Biochemist: The target is the enamine deaminase RidA from Actinomycetes: MSTGVRLVRNHELSQTVQYAYASVADVPVRAIWAAGACPLDAEGKTVAVGDIAGQTHRTMQNLVAALESAGASLTDVTKTTVYVASSHQSDLVEAWEVYREYMGAHDVPSTLLGVAALGYDDQLVEVEAVAVITGENTGPASS

The starting minibinder is: GIRSVYLAVIFTDARGRIPLSFFASTKSASADARGLPVSPRAEALMAELARLVRDGAPDAEIQRVAQQLVDAVKAQAPGLRVRVLLRRVRDD

Modelled complex:
């Protein structure tokens, strides 16, 4: 978790959820809006066809790569949305379990949705993230 | 229906980067290495894990070989933390 960013809990809300209810940056930040990561290979082909867990794994790898290109890592993420092309909650849970293994203790605010379809052929999973970077390079005096 | 088995092995550094991850299921396997060369021993263990998971081997056998992979990678890069997820999922 970046310095000056905190996860918000609320004792009047359910304590059983696997995410914080909000992330708050109390300092100036460089903000990153990552495109929804998809389980594509370098040629743009969906991999792990029919395999929700495998597609979640590749999606998280692609998200990590995108964040790194923007100078961030998963510990800089402040919000995620996980999309699963399914109407079955067990499929959503399968994707969520792999997603959570990537995030580890970093239980940022998150939304998990079943959707009718995603944008690429055979695509079952997509993960969209917002990240922030704090520190000297984000302050007004750094220019 | 046919059971799904999957294994994820995720190595993180102190800065939250993921220098190496490995995934295997009954349907697919892949590794992603970002700044950590995969040693020949780690490659062999990943290939063995892919076969064990594809073939639906017992959890204990998969975990034993996964631990050998963890040990091999940590010998190369001792500062990494690891998370291992092994699940058997009923196919509906």
């Amino acid at each position: 978790m970046s310095t000056g960013v905190r996860l918000v809990r609320n004792h009047e809300l359910s304590q059983t959820v696997q995410y914080a209810y909000a992330s708050v940056a109390d300092v100036p930040v460089r903000a990153i809006w990552a495109a929804g990561a998809c389980p594509l290979d370098a040629e743009g082909k969906t991999v792990a066809v029919g395999d929700i867990a495998g597609q979640t794994h590749r999606t998280m790898q692609n998200l990590v790569a995108a964040l790194e290109s923007a100078g961030a890592s998963l510990t800089d993420v402040t919000k995620t949305t996980v999309y699963v092309a399914s109407s079955h909650q067990s499929d959503l849970v399968e994707a969520w379990e792999v997603y959570r293994e990537y995030m580890g203790a970093h239980d940022v605010p998150s939304t998990l949705l079943g959707v009718a379809a995603l944008g690429y052929d055979d695509q079952l999973v997509e993960v969209e993230a917002v990240a922030v970077i704090t520190g000297e390079n984000t302050g007004p005096a750094s220019s | 229906g046919i059971r799904s088995v999957y294994l994820a092995v995720i190595f993180t550094d102190a800065r939250g980067r993921i220098p190496l991850s490995f995934f295997a299921s009954t349907k697919s396997a892949s590794a992603d290495a970002r700044g950590l060369p995969v040693s020949p021993r780690a490659e062999a263990l990943m290939a063995e894990l892919a076969r064990l998971v594809r073939d639906g081997a017992p959890d204990a056998e998969i975990q034993r070989v996964a631990q050998q992979l963890v040990d091999a990678v940590k010998a190369q890069a001792p500062g990494l933390r690891v998370r291992v997820l092994l699940r058997r999922v009923r196919d509906d």

Structural biologist: All structures and binding effects here are computed predictions that only experiments could confirm.

Biochemist: The first round makes the replacement F23N in the binder's second strand, where phenylalanine rests against target A53, G54 and H57. What happens?

Structural biologist: Predicted affinity decreases sharply, and the variant cannot be placed reliably on the target. A small polar amide probably cannot cover that helix surface as the ring does. The starting design remains the running best.

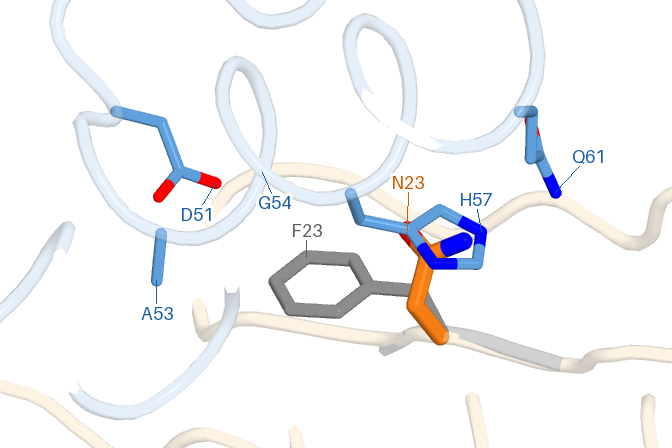
F23N is overlaid on the earlier pose, with the old side chain gray, the new one orange and target D51, A53, G54, H57 and Q61 blue. Dashes in these pictures mark polar contacts in a single prediction; the text counts only contacts that most of the models share.

Biochemist: What about A8L? That first-strand alanine has no consistent target contact.

Structural biologist: The variant is a better predicted binder and becomes the running best. Leucine reaches target E101 and Y102, although binder L85 loses target V98. The longer hydrophobic side chain likely fills space that alanine leaves empty.

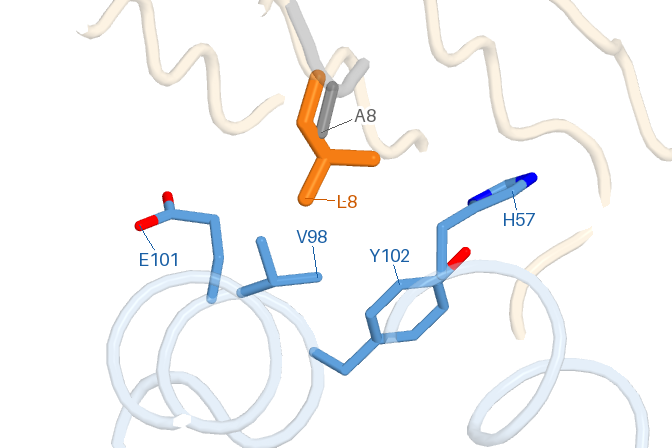
A8L is shown with target H57, V98, E101 and Y102.

Biochemist: Next is A29P, at a loop position with no lasting hold on the target.

Structural biologist: Predicted affinity increases, so P29 is carried forward with L8. Proline makes no persistent contact either, but binder D32 gains packing and a backbone hydrogen bond with target H57, plus a salt bridge to R58. Binder Y6, S28 and S30 lose contacts with target E97, A48 and H57, respectively. Proline may stiffen the loop in a shape that seats the adjoining strand better.

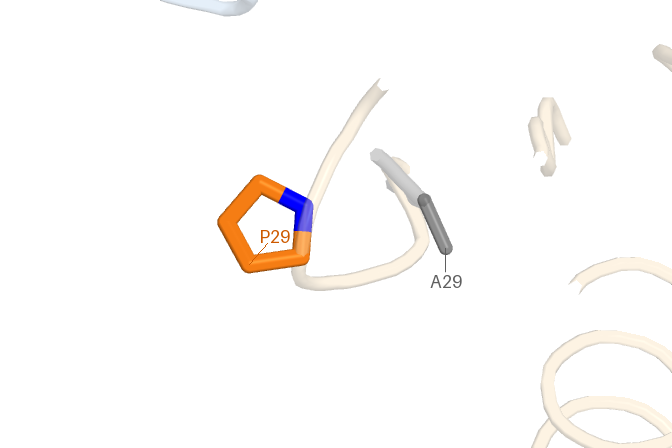
A29P is shown with the old binder laid onto the new pose and no target residue close enough to draw.

Biochemist: In the same loop, S28 hydrogen-bonds to target D51. How does S28T fare?

Structural biologist: It scores about level with the running best and is not kept. Threonine retains the bond and adds contact with target A48. Either hydroxyl apparently serves, with little gained from the extra methyl.

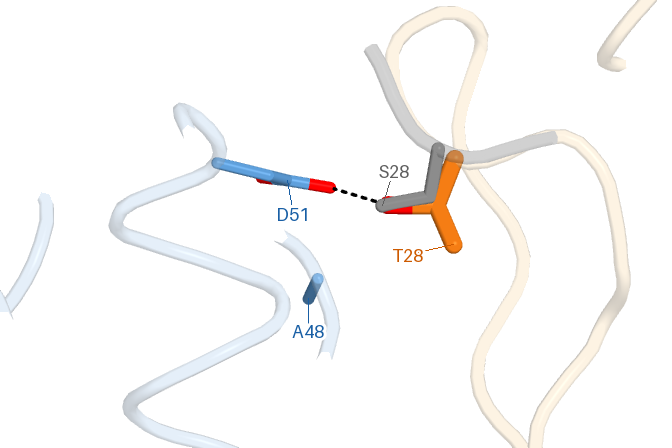
S28T appears beside target A48 and D51.

Biochemist: And A44R, in the binder's first helix, where alanine has no regular target partner?

Structural biologist: Predicted affinity is essentially unchanged, and the running best stands. Arginine finds no partner either, presumably because this position lies outside the interface.

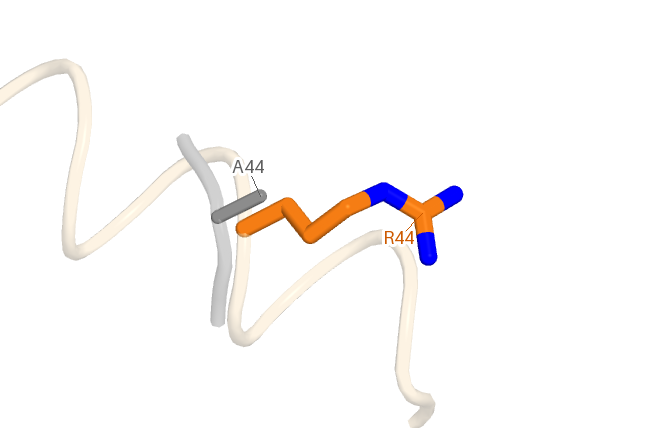
A44R is shown with no target residue within drawing range.

Biochemist: F23T returns to the ring lying on target A53, G54 and H57. What does threonine do?

Structural biologist: This is expected to be a much weaker binder, so F23 stays. Threonine reaches only H57, and binder D32 loses its hydrogen bonds to that histidine, though binder Y6 regains its bond to target E97. The short, branched side chain seems unable to span the patch.

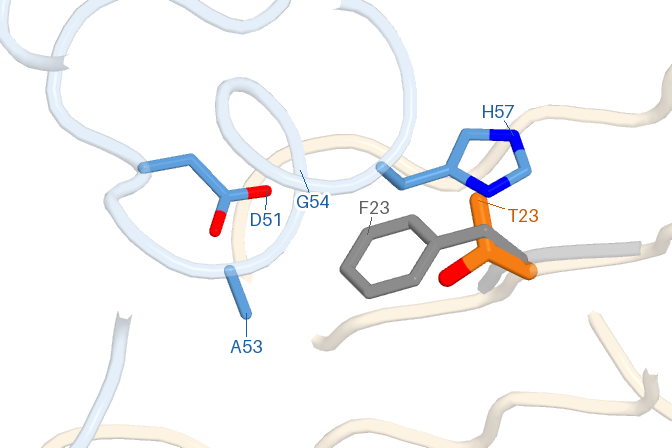
F23T is drawn against target D51, A53, G54 and H57.

Biochemist: Now L8I/F23H/D32E/R83M. On the target, the leucine touches H57, V98, E101 and Y102, and the phenylalanine covers its usual patch. The aspartate engages H57 and R58, while the arginine hydrogen-bonds to the backbone of E101 and Y102.

Structural biologist: The combination scores far below the running best and is dropped. Among those target contacts, isoleucine keeps only V98, and histidine loses A53. Glutamate retains the R58 salt bridge but trades H57 for V47, while methionine merely grazes E101. Lost packing and hydrogen bonds probably both matter, but their shares cannot be separated.

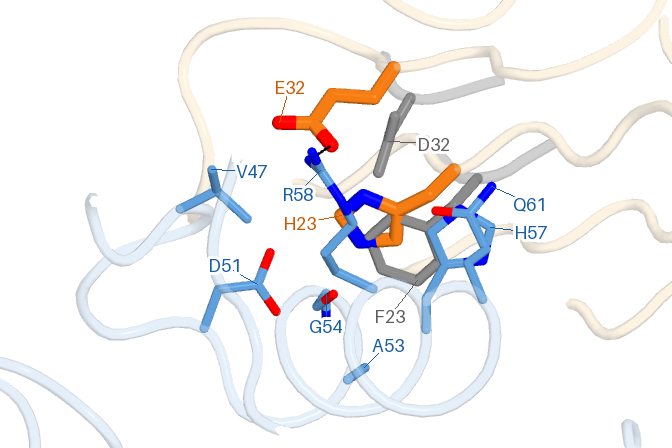
F23H/D32E is shown with target V47, A53, G54, H57 and R58.

Biochemist: What follows from K27G, where the loop lysine leans on target D51?

Structural biologist: Predicted affinity decreases, and K27 stays. Glycine makes no stable contact, binder S28 loses its bond to target D51, and binder D32 loses its bonds to target H57. Other contacts form with target H57 and Q61. Removing a positive charge near an aspartate, loosening the loop, or both could account for the decline.

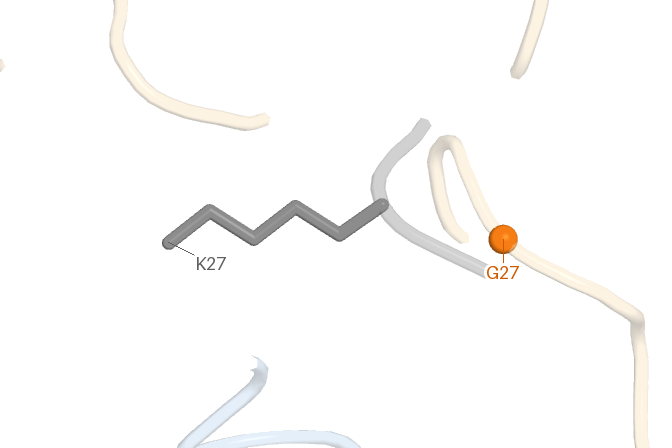
K27G is shown with the old binder superposed on the new pose and no target residue near enough to include.

Biochemist: Consider Y6N/S28K/R83Y/L85R. The tyrosine sits on target A53 and V98, and the serine bonds to D51. The arginine holds the target backbone at E101 and Y102, and the leucine lies against E101.

Structural biologist: That is a far poorer predicted binder, and it is set aside. Binder N6 and K28 hardly reach the target. Binder Y83 hydrogen-bonds to target E101 and binder R85 forms a salt bridge with it, but the old backbone bonds vanish, as do several contacts with target H57. The new polar pairings apparently cannot offset the combined losses.

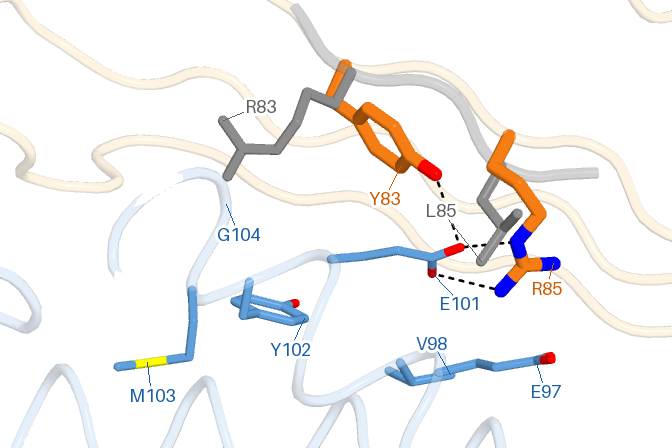
R83Y/L85R appears with target E97, V98, E101, Y102 and G104.

Biochemist: How about F23Y, again over target A53, G54 and H57?

Structural biologist: Predicted affinity holds about steady, so the running best keeps phenylalanine. Tyrosine covers the same patch and hydrogen-bonds to target D51 and the G54 backbone, while binder S25 loses its bond to D51. This suggests that the shared ring does the main work.

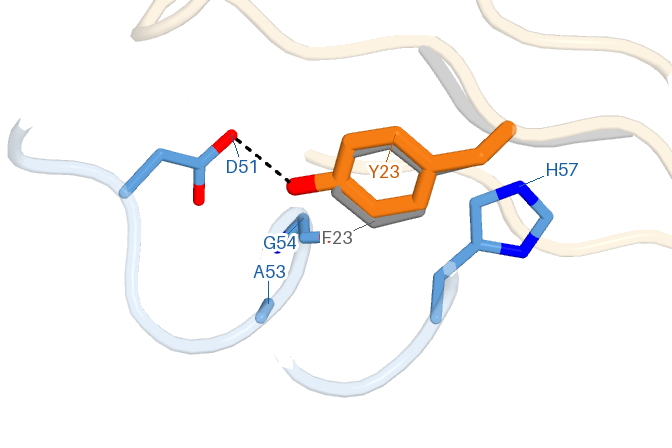
F23Y is displayed beside target D51, A53, G54 and H57.

Biochemist: Then comes F22Y/F23R/K27Q/R34K. Binder F22 skims target H57, F23 covers its patch, and K27 touches target D51. Binder R34 contacts target Q61 and N62, close to the like-charged R58.

Structural biologist: Predicted affinity decreases steeply, and nothing is retained. Binder R23 forms a salt bridge with target D51 but loses A53. The tyrosine and glutamine behave much like their predecessors, the lysine keeps only target Q61, and binder L8 loses target Y102. Losing the ring at position 23 is a plausible cause, though this round does not isolate it.

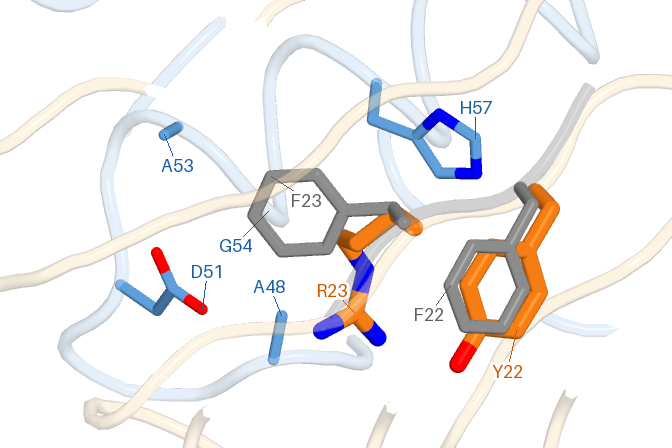
F22Y/F23R is drawn with target A48, D51, A53, G54 and H57.

Biochemist: What of I18V/F23N/S28T/A44R? The loop isoleucine rests on target Y102, the phenylalanine on A53, G54 and H57, and the serine bonds to D51. The alanine has no partner.

Structural biologist: The variant is expected to be a weaker binder and is not adopted. Valine touches target V64 as well as Y102, threonine adds A48 and a backbone bond with D51, and arginine stays free. Asparagine contacts only target H57. Given its earlier effect alone, F23N is the likeliest liability.

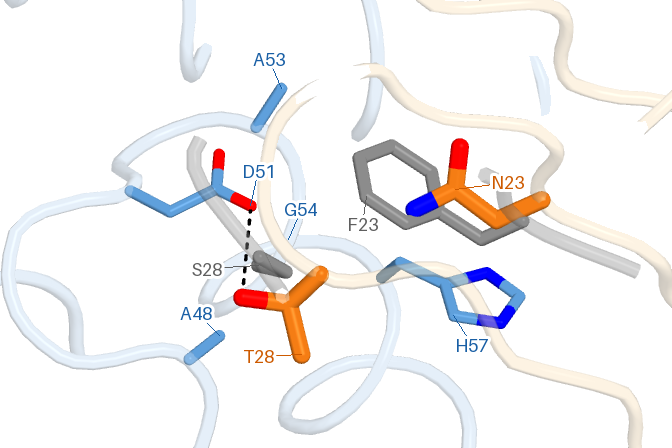
F23N/S28T is shown among target A48, D51, A53, G54 and H57.

Biochemist: And I18V/S28T/A44R/D92Y? The first three start from the same contacts, and the binder's terminal D92 hydrogen-bonds to target S90.

Structural biologist: This scores above the running best and takes its place. Binder Y92 lies against target H88 and D91, hydrogen-bonding to the latter. Valine again adds target V64, threonine keeps the D51 bond, and R44 remains unengaged. Binder R15 also gains a backbone bond with target S73. Since S28T and A44R change little alone, added packing at 18 or 92 may be responsible, but neither is tested separately.

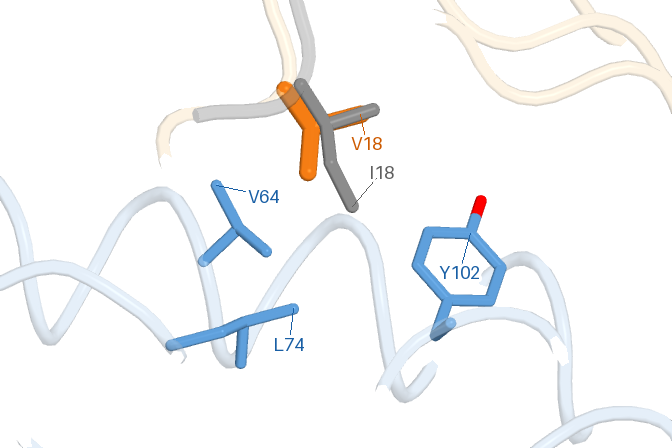
I18V appears with target V64, L74 and Y102.

Biochemist: Next is V18P/F23L/T28S/Y92D. On the target, the valine touches V64 and Y102, and the phenylalanine now spans D51, A53, G54 and H57. The threonine bonds to D51, and the tyrosine engages H88 and D91.

Structural biologist: It is a poorer predicted binder, so the running best holds. Proline and serine preserve their positions' contacts. Leucine covers the target patch except for D51, and aspartate only brushes S90. Binder R15 loses its bond to target S73, which binder R17 now touches. Removing either aromatic ring could contribute, as could proline's constraint on the loop.

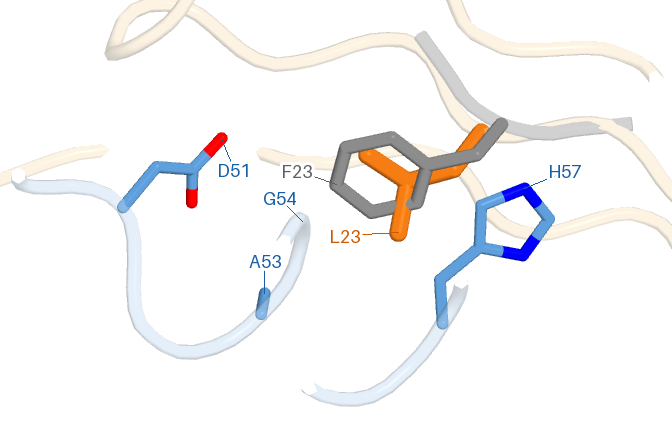
F23L is pictured against target D51, A53, G54 and H57.

Biochemist: S21, in the binder's second strand, hydrogen-bonds to target Q61 and Y102. What does S21A do?

Structural biologist: Predicted affinity hardly moves, and serine stays. Alanine makes only glancing contact with target H57, Q61 and Y102, and binder R34 loses its bond to target N62. The serine's bonds may do little more than repay the cost of displacing water.

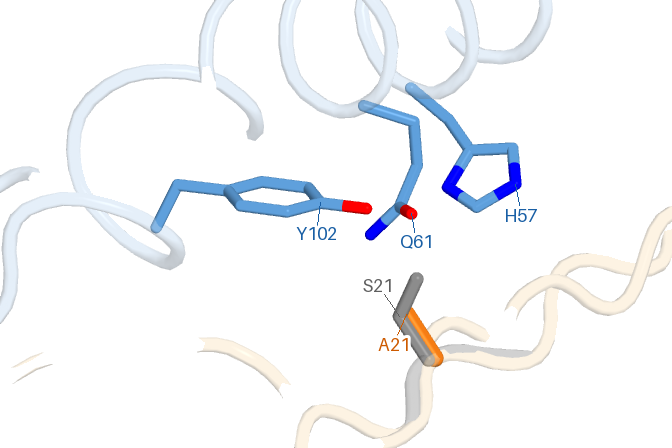
S21A is shown near target H57, Q61 and Y102.

Biochemist: And R17N, where the loop arginine just grazes target E68 and S73?

Structural biologist: The two designs score about alike, leaving the running best in place. Asparagine lightly touches those residues and target A72, so this position seems peripheral.

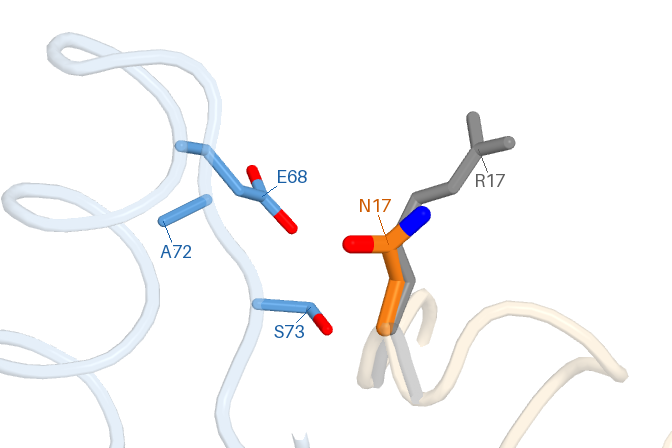
R17N is drawn alongside target E68, A72 and S73.

Biochemist: What happens with D32L/R83E/L85F/R87Y? The aspartate engages target H57 and R58. Along the binder's fourth strand, R83 bonds to the target backbone at E101 and Y102, L85 touches target E101, and R87 pairs with target E97.

Structural biologist: This is expected to be a far weaker binder and is discarded. No dependable bound arrangement emerges, so new contacts cannot be assigned. Removing the salt-bridge partners and placing a negative charge near target E101 may together spoil the charge match.

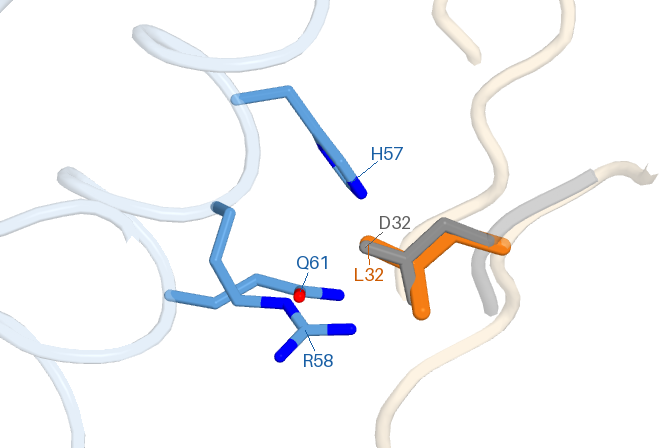
D32L is overlaid on the earlier pose with target H57, R58 and Q61.

Biochemist: Which design is best overall?

Structural biologist: The one carrying A8L/I18V/S28T/A29P/A44R/D92Y. It is a far better predicted binder than the start, with a confidently modelled interface. Its sequence is: GIRSVYLLVIFTDARGRVPLSFFASTKTPSADARGLPVSPRAERLMAELARLVRDGAPDAEIQRVAQQLVDAVKAQAPGLRVRVLLRRVRDY

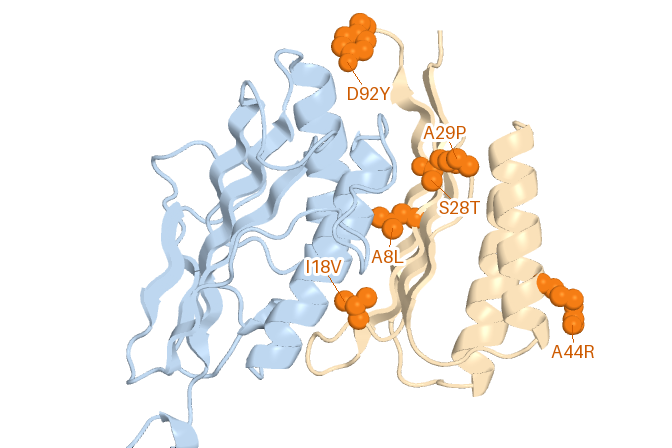
The final complex has the target pale blue and the binder pale orange, with side chains that differ from the start as orange spheres.

Biochemist: So what does this target want from a binder?

Structural biologist: The predictions favor strands that lay substantial nonpolar side chains across the target's helices. Binder position 23 does best with phenylalanine or tyrosine over target A53, G54 and H57. At position 8, leucine is favored over alanine and reaches target H57, V98, E101 and Y102. In the loop by target D51, the preference is for lysine at 27, serine or threonine at 28, and proline at 29.

Around that core, the best design pairs binder D32 with target H57 and R58, binder R83 with the target backbone at E101 and Y102, and binder R87 with target E97. These positions change only in groups, so their individual importance is uncertain, as is that of the packing by binder V18 and Y92. Binder positions 17, 21 and 44 tolerate the replacements tried.

The predictions argue against small polar residues at 23, glycine at 27, and changing several of the charged partners together. An extra hydrogen bond or salt bridge does not reliably raise predicted affinity, especially when packing is lost along the way.